The target is a LuxR C-terminal-related transcriptional regulator from Enterobacteriaceae.

Target sequence: MRKPQASLYEIPFSSEDIKRYTDGERFLMNVIFLSDNYYLCVGTSRARFNVTFVEGMKEVDTLCDLPSSSTCVVAIEHNVLRNEAIKHLKKRGCRYIVLLNEIEQGCYVKINGTVYSSLHFNIKRLRRLLHFLHSLKQSHFTRREYDVLKLSHLENNKIARALQLSEKTTSTYRVKIQEKLNMRAKNMLAMHRIKSVIVDQRFESGSG

Starting minibinder: MKLLAIIEIDDPDFGSAFFLVAQDEDGKLRIASTKDNEGILKNPLELVPPSAYRELTKEDIEFLSEALS

Predicted structure:
């Protein structure tokens, strides 16, 4: 596995200063891991995340009090709870990543400022990714790709009819969407879930 | 805001980014990141405004330390 390469350009951030800070008795965990999957929460607790098991809206509502300096990993599979959690994090100005079952292991995508990655993650790699959320290159849908994604709860022939496209052209747009999203599962249920995460959430934000 | 370090990290999976570590007027350590490296070494505090900085955490320090080791 390749190691990140780093160059230091400014006044020394001494190795002794780094060690004193990391060896300090006060441990501040600013990375919050939110999940409605109990076993994932248990497994992730060993990784020095501040893990919250989400049983319902009660836990999600506590996010309205987070400091804006917080960083959150949203690994909630329940659509309503996930969308409300993201809404709170956006309102607070927190940094966050959304983990989805539908995205292929080891992959990520950035859409409209939000980074999505796989629910099937490697903990060390996830920790590294959290430091790069701002710098990641953003993917974009064309207008037609977005129009097709908006209708992804429908069968291909109905999408084609609604958009006045051939079924072949509609299928081509679906494939392009799936490739841009690095989708692991490409069936209609997966497309419907991805639509609910990416598109339905977008209309609530109001600005982009 | 007093700039203490600029660290460029070229990650094999996530690309290159600059990490800026600074001290605010209260003496607290803060961090920002950016992909834009044009002029960042010459005018870092002008190119990365105070609003882009957040509190430096233990996780950030471990990340930077591992990358620099």
């Amino acid at each position: 596995m390749r190691k990140p390469q780093a160059s230091l350009y400014e006044i020394p951030f001494s190795s002794e200063d780094i060690k004193r800070y990391t060896d300090g008795e006060r441990f501040l965990m600013n990375v919050i891991f939110l999940s409605d999957n109990y076993y994932l929460c248990v497994g992730t607790s060993r990784a020095r995340f501040n893990v919250t098991f989400v049983e319902g809206m009660k836990e999600v509502d506590t996010l309205c009090d987070l400091p804006s300096s917080s960083t959150c990993v949203v690994a909630i599979e329940h659509n309503v709870l996930r969308n409300e959690a993201i809404k709170h994090l956006k309102k607070r100005g927190c940094r966050y990543i959304v983990l989805l079952n539908e995205i292929e292991q080891g992959c990520y995508v950035k859409i409209n400022g939000t980074v999505y990655s796989s629910l099937h993650f490697n903990i060390k790699r996830l920790r590294r990714l959290l430091h790069f959320l701002h710098s990641l290159k953003q993917s974009h849908f064309t207008r037609r790709e977005y129009d097709v994604l908006k209708l992804s709860h429908l069968e291909n022939n109905k999408i084609a009819r609604a958009l006045q496209l051939s079924e072949k052209t509609t299928s081509t747009y679906r494939v392009k969407i799936q490739e841009k999203l690095n989708m692991r599962a490409k069936n209609m249920l997966a497309m419907h879930r991805i639509k609910s995460v990416i598109v339905d959430q977008r209309f609530e934000s109001g600005s982009g | 805001m007093k700039l203490l370090a600029i660290i460029e990290i070229d990650d094999p999976d996530f690309g290159s980014a600059f990490f800026l570590v600074a001290q605010d007027e209260d003496g607290k350590l803060r961090i920002a990141s950016t992909k834009d490296n044009e002029g960042i070494l010459k005018n870092p505090l002008e190119l990365v405004p105070p609003s882009a900085y957040r509190e430096l955490t233990k996780e950030d320090i471990e990340f930077l330390s591992e990358a620099l080791s």

All structures here are computer models, and their effects on binding are predicted, not measured.

The starting design is our first template, and the first candidate carries D11Q/K35N. Binder Asp11, on the first strand, forms a salt bridge with target Arg128 and touches Phe132; loop residue Lys35 meets target Ser135. Computationally, this binder compares very unfavorably with the template. It has no reliable placement on the target. Losing the charge pair may matter, but the edits cannot be separated.

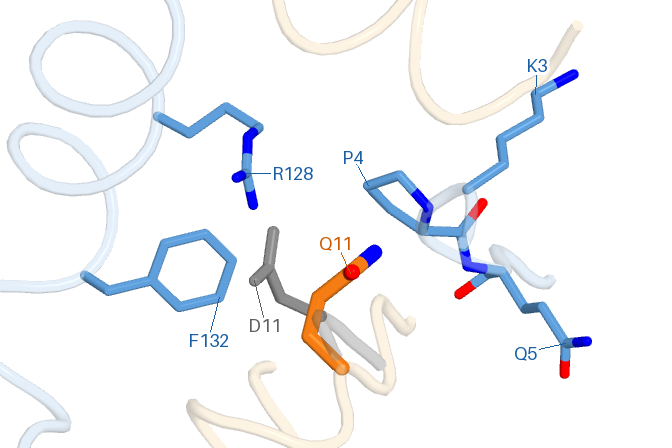
D11Q overlaid on the template's pose near target Arg128 and Phe132, with the old side chain gray, the new one orange and target residues blue. Throughout, dashed lines are the polar contacts of just the one model drawn; the text follows the consensus of the predictions, so the two can differ.

E62A removes a glutamate on the binder's helix that pairs with target Arg48. Under this edit, predicted affinity holds steady. Alanine makes no lasting contact, so that salt bridge seems dispensable. The template stays.

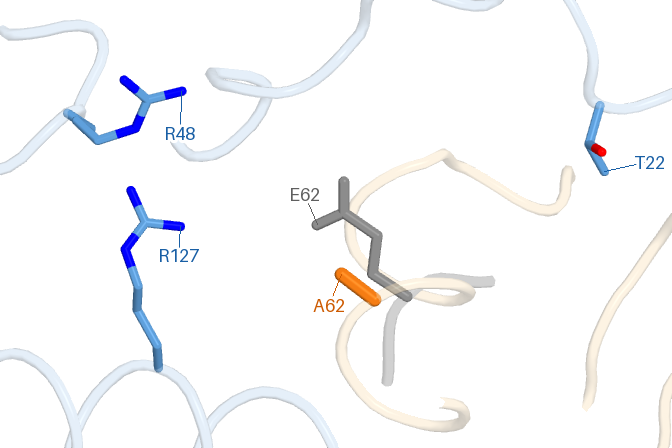
E62A with target Thr22, Arg48 and Arg127.

P12V/F14L changes a loop proline lying against target Arg2, Lys3 and Pro4, and a second-strand phenylalanine among target Tyr108, Arg125, Arg128, Leu129 and Phe132. Carrying both, the binder is severely impaired in predicted binding. Valine keeps only Arg2, while leucine trades Arg125 for Leu136, and binder Asp13 loses its bridge to Arg128. Either edit could be responsible.

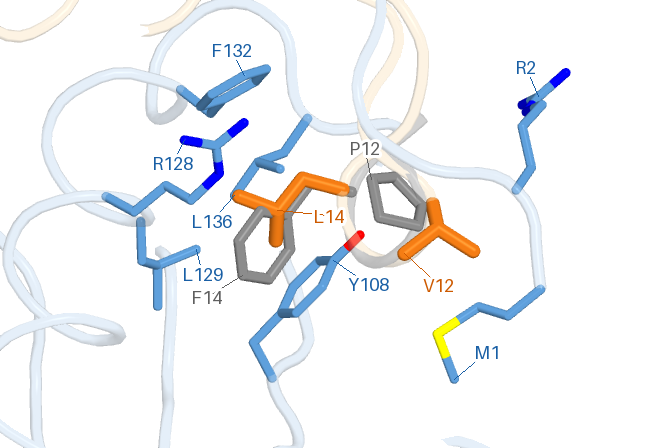
P12V/F14L with target Arg2, Tyr108, Arg128 and Phe132.

T57S trims a methyl group from a binder loop residue touching target Asn30. In the calculation, this candidate binds comparably to the template, which stays. Serine just grazes target Leu28, suggesting that the methyl contributes little here.

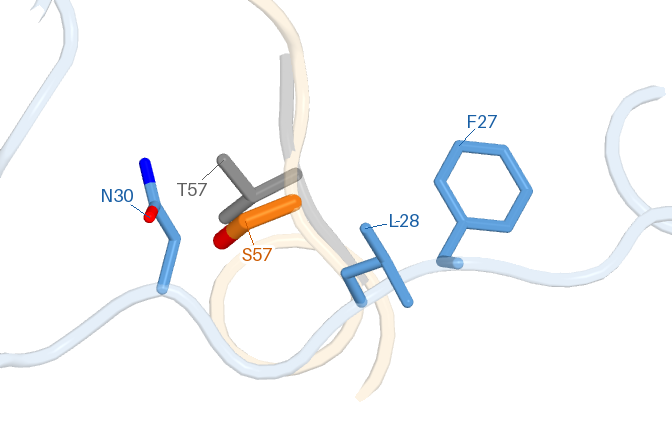
T57S with target Phe27, Leu28 and Asn30.

D11W replaces the binder aspartate beside target Arg128 and Phe132, this time as a lone edit. Predicted affinity drops sharply. No dependable complex emerges. Tryptophan and the earlier glutamine differ greatly in size but both lack charge, so the position probably needs its acid.

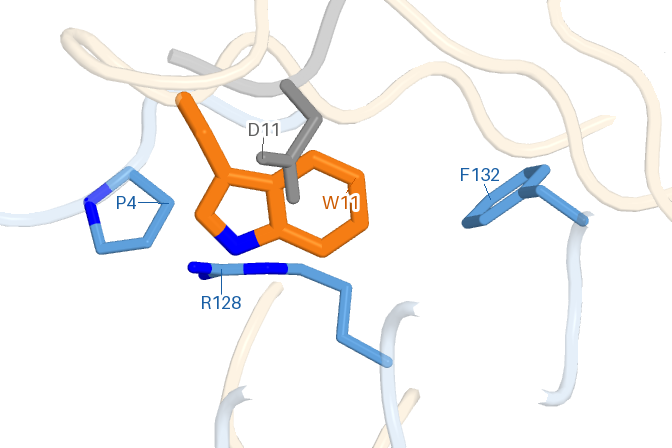
D11W with target Pro4, Arg128 and Phe132.

F14I puts a branched aliphatic side chain in place of the binder ring between target Tyr108 and Phe132. The binder is greatly impaired in modelled binding. Isoleucine still meets target Arg128, Leu129 and Phe132, and its backbone bonds to Tyr108, but it loses Arg125, and binder Asp13 again parts from Arg128. Hydrophobicity alone appears insufficient: a broad, flat ring probably fits better.

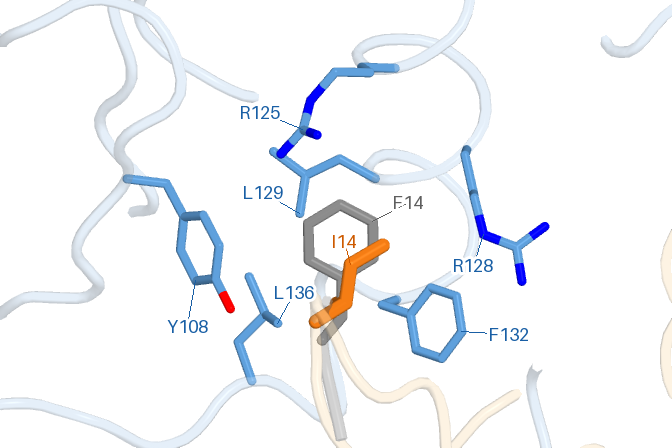
F14I with target Tyr108, Arg125, Leu129 and Phe132.

Next comes I6Y/D13H. Binder Ile6 pairs its backbone with target Tyr9, while loop residue Asp13 bridges to target Arg125 and Arg128. Computationally, the pair compares unfavorably with the template. The binder shifts, losing strand hydrogen bonds to target Tyr9 and Gln5, and the new tyrosine meets Glu10. Histidine hydrogen-bonds to Arg125 and Tyr108 but makes no salt bridge. Both strand pairing and charge matching may suffer.

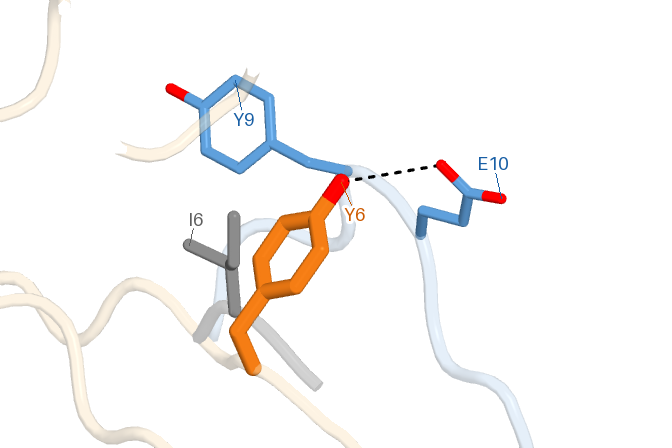
I6Y with target Tyr9 and Glu10.

S33N/K58S alters a third-strand serine that only brushes target His131 and His134, and a helix lysine against target Phe27. Under these edits, predicted affinity goes up. Asparagine reaches target Phe132 and hydrogen-bonds to the His134 and Ser135 backbones and the Ser135 side chain; Ser58 retains Phe27. The longer amide plausibly satisfies polar groups that serine cannot reach, though its effect is not isolated. This becomes the template.

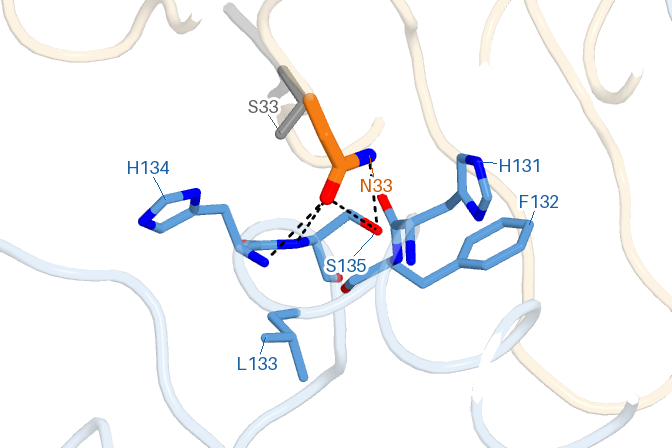
S33N with target residues His131 through Ser135.

F14R/A67V changes binder Phe14, whose hydrophobic site now includes target Leu136, and helix residue Ala67, which skims target Pro4 and Ala6. Carrying these, the binder is heavily impaired in predicted binding. Its position becomes uncertain. A positive charge beside target Arg125 and Arg128 is a likely difficulty, although valine may contribute.

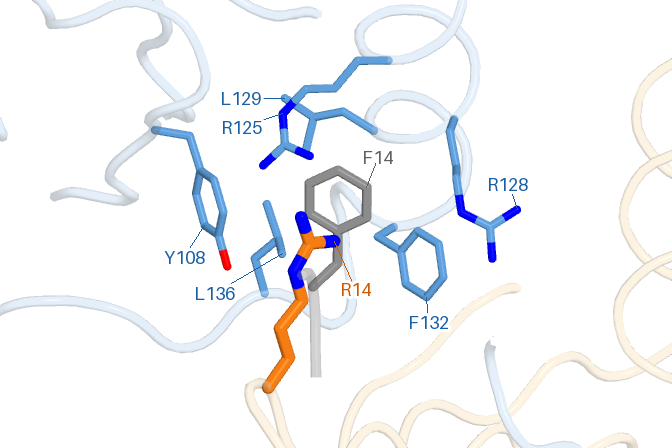
F14R overlaid on the template's pose among target Tyr108, Arg125, Arg128 and Phe132.

F14Y/F19Y adds hydroxyls to binder Phe14, in that same site, and Phe19, a second-strand neighbor of target His131 and Phe132. Computationally, this candidate binds less well than the template. The tyrosines hydrogen-bond to the backbones of target Arg125 and His131, respectively, but Tyr14 loses Leu136 and Tyr19 loses Phe132. New hydrogen bonds apparently do not repay the lost nonpolar contact.

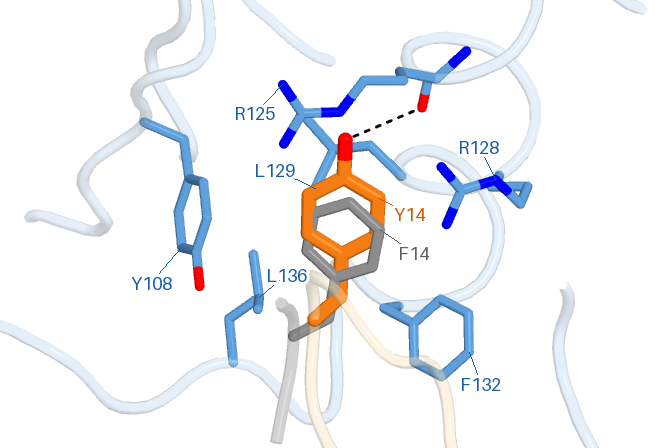
F14Y with target Tyr108, Arg125, Phe132 and Leu136.

In P12Q/G27F, the binder gives up a proline touching target Arg2 and Pro4, and a third-strand glycine with no regular target partner. Predicted affinity goes down. Neither replacement engages the target consistently, and binder Phe14 loses Leu136. Proline may hold its loop in shape, or the added ring may strain the fold; the contacts cannot decide.

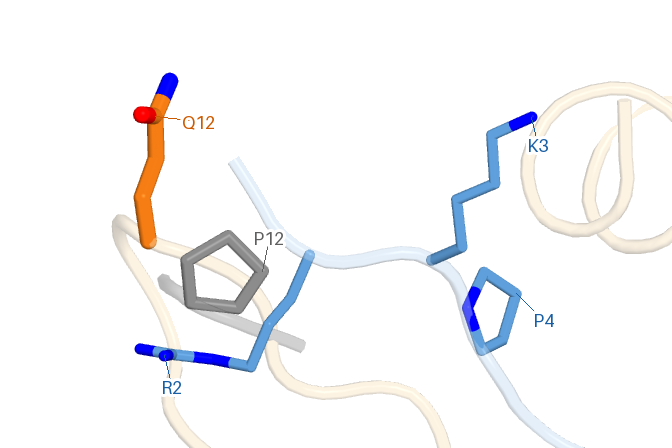
P12Q with target Arg2, Lys3 and Pro4.

I7S/K35Y replaces a first-strand isoleucine against target Leu8 and the binder lysine beside target Ser135. With these edits, predicted binding is badly impaired. Both new residues make only glancing contact, and binder Ile6 and Glu8 lose hydrogen bonds to target Tyr9. Isoleucine favors strands and offers a nonpolar surface, so its removal may loosen the pairing, though tyrosine could share responsibility.

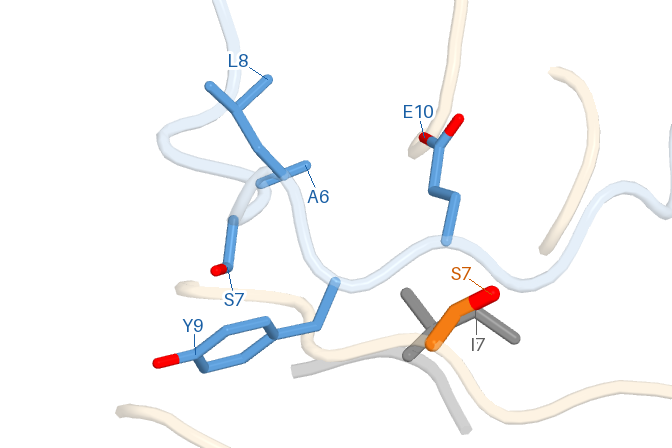
I7S with target Ser7, Leu8 and Tyr9.

Q23M/S58R changes a second-strand glutamine without a steady target contact and the binder serine against target Phe27. Computationally, this binder compares favorably with the template and replaces it. Met23 also stays clear of the target. Arg58 touches target Thr22 and Phe27 and pairs its backbone with Arg26, while binder Glu59 pairs with Phe27. Arginine's long side chain may settle this segment against the target loop, although an indirect methionine effect remains possible.

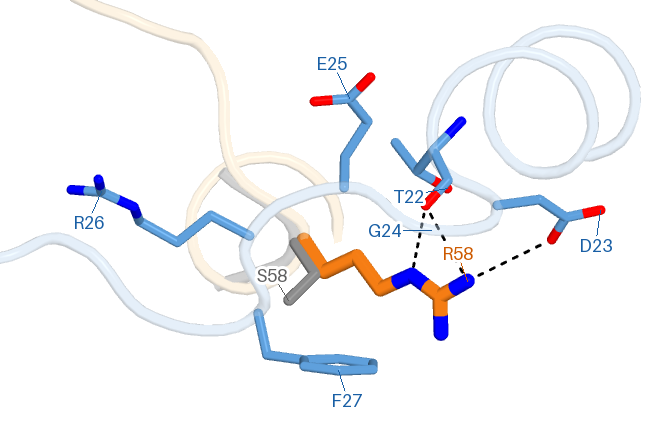
S58R with target Thr22, Arg26 and Phe27.

N33S/R58K restores the starting residues where the binder meets target Phe132 through Ser135 and target Thr22, Arg26 and Phe27. Under these edits, predicted affinity falls steeply. Serine loses the hydrogen bonds, and lysine leaves its loop contacts and sits near the like-charged target Arg48. Met23 is still present, so it cannot sustain the gains by itself; Asn33 and Arg58 matter at least as a pair.

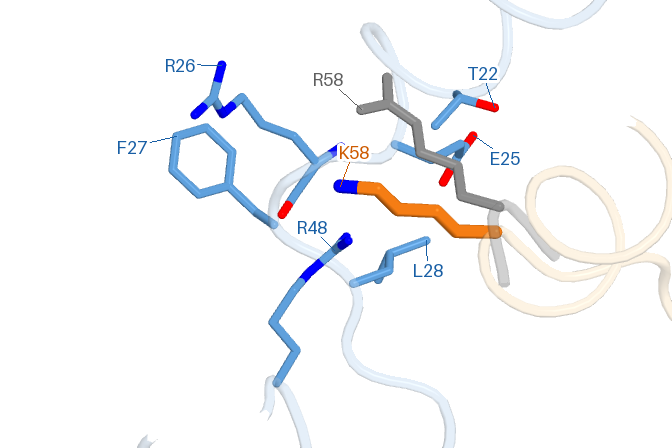
R58K with target Thr22, Arg26, Phe27 and Arg48, the old binder overlaid on the new pose.

F19R/L68G removes the binder ring against target His131 and Phe132 and a helix leucine against target Ala6. Carrying both, the binder is greatly impaired in predicted binding. The model finds no convincing arrangement. Each edit removes nonpolar surface, and glycine can also destabilize a helix, so either might suffice.

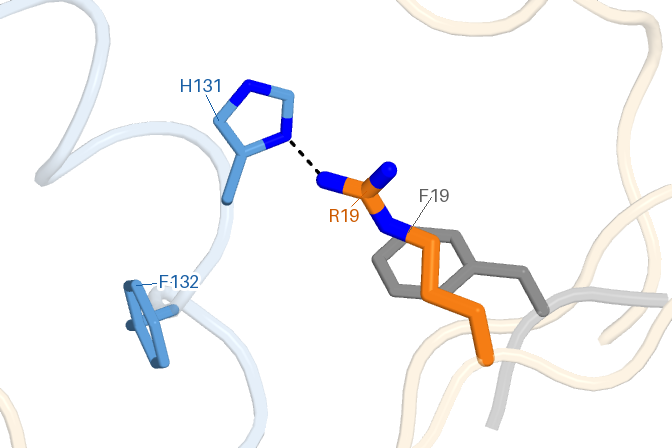
F19R with target His131 and Phe132.

D13N/F19H changes binder Asp13, which bridges to target Arg125 and bonds through its backbone to Tyr108, along with Phe19 beside target His131 and Phe132. Computationally, this candidate binds far less well than the template. Again its placement is unreliable. Neutralizing the acid and making the ring more polar are both plausible causes.

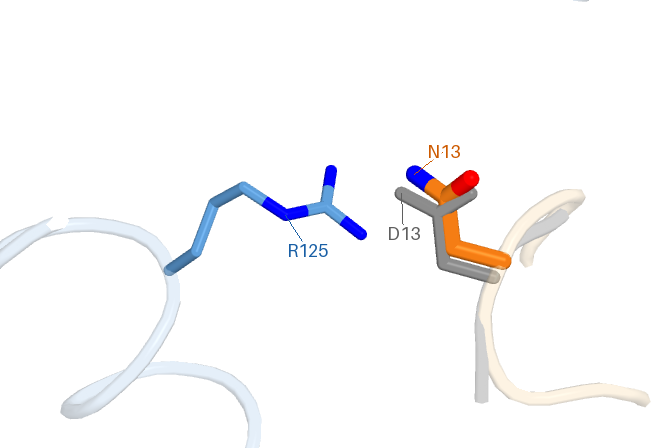
D13N with target Arg125.

K35E reverses the charge of the binder loop residue touching target Ser135. Under this single edit, predicted affinity rises, and the candidate becomes the template. Glutamate keeps the Ser135 contact, and binder Asn33 now also touches target His131. No new salt bridge explains the gain; an acid may simply suit this arginine-rich region of the target.

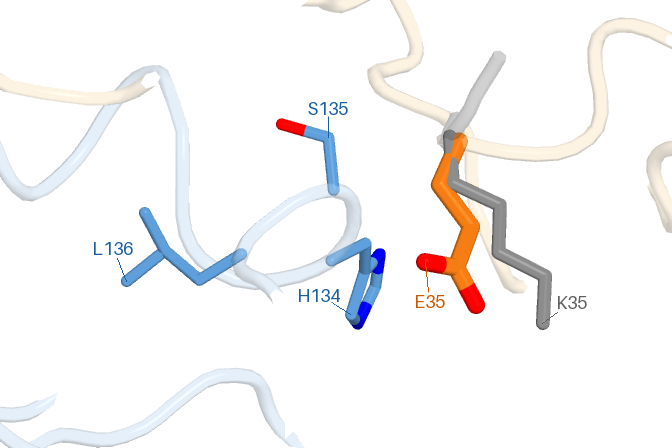
K35E with target His134, Ser135 and Leu136.

E55R reverses another loop charge, at a binder glutamate that bridges to target Arg26 but lies near the like-charged Glu25. Carrying it, the binder is impaired in predicted binding. Arginine makes only faint contact with Arg26, suggesting that the bridge is worth more than relief from Glu25.

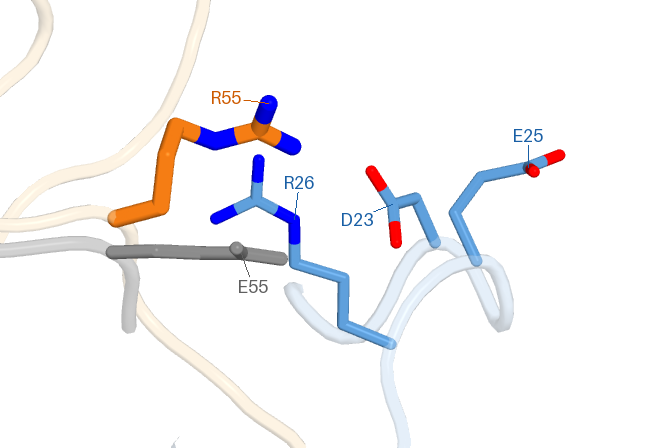
E55R with target Asp23, Glu25 and Arg26.

The best design overall is therefore the K35E template, which carries Q23M/S33N/K35E/K58R relative to the start and is predicted to bind far better, with a confidently modelled interface.

Final sequence: MKLLAIIEIDDPDFGSAFFLVAMDEDGKLRIANTEDNEGILKNPLELVPPSAYRELTREDIEFLSEALS

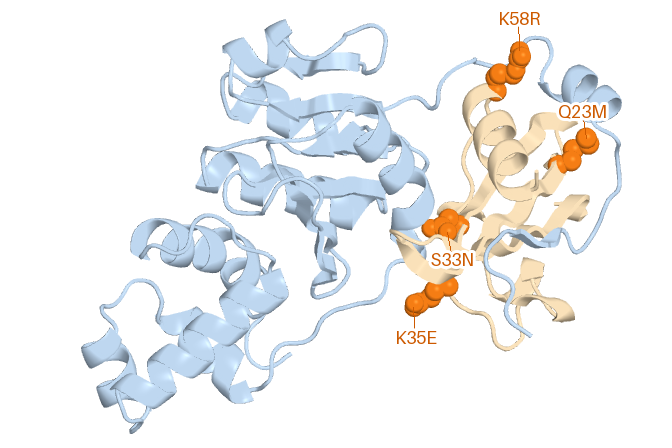
The final complex, with the target pale blue, the binder pale orange and side chains changed from the start as orange spheres.

The predictions favor a binder whose first strand pairs with target Gln5, Ser7 and Tyr9, with a nonpolar Ile7 against target Leu8. On the target helix around Phe132, they favor phenylalanine at binder position 14 and, less certainly, 19, with acids at 11 and probably 13 facing target Arg128 and Arg125. Near target Ser135, they prefer a hydrogen-bonding asparagine at binder position 33 and glutamate at 35. Along target Arg26 and Phe27, they prefer glutamate at binder position 55 and arginine at 58, with backbone pairing from 58 and 59.

Binder positions 57 and 62 tolerate the smaller residues tried on the starting design. The changes to avoid, by these predictions, are replacing the binder's interface phenylalanines with aliphatic or more polar residues, removing the acids at 11, 13 and 55, and disturbing the strand pairing. Several of these preferences rest on paired edits, so the clearest single-position evidence is for Asp11, Phe14, Glu35 and Glu55.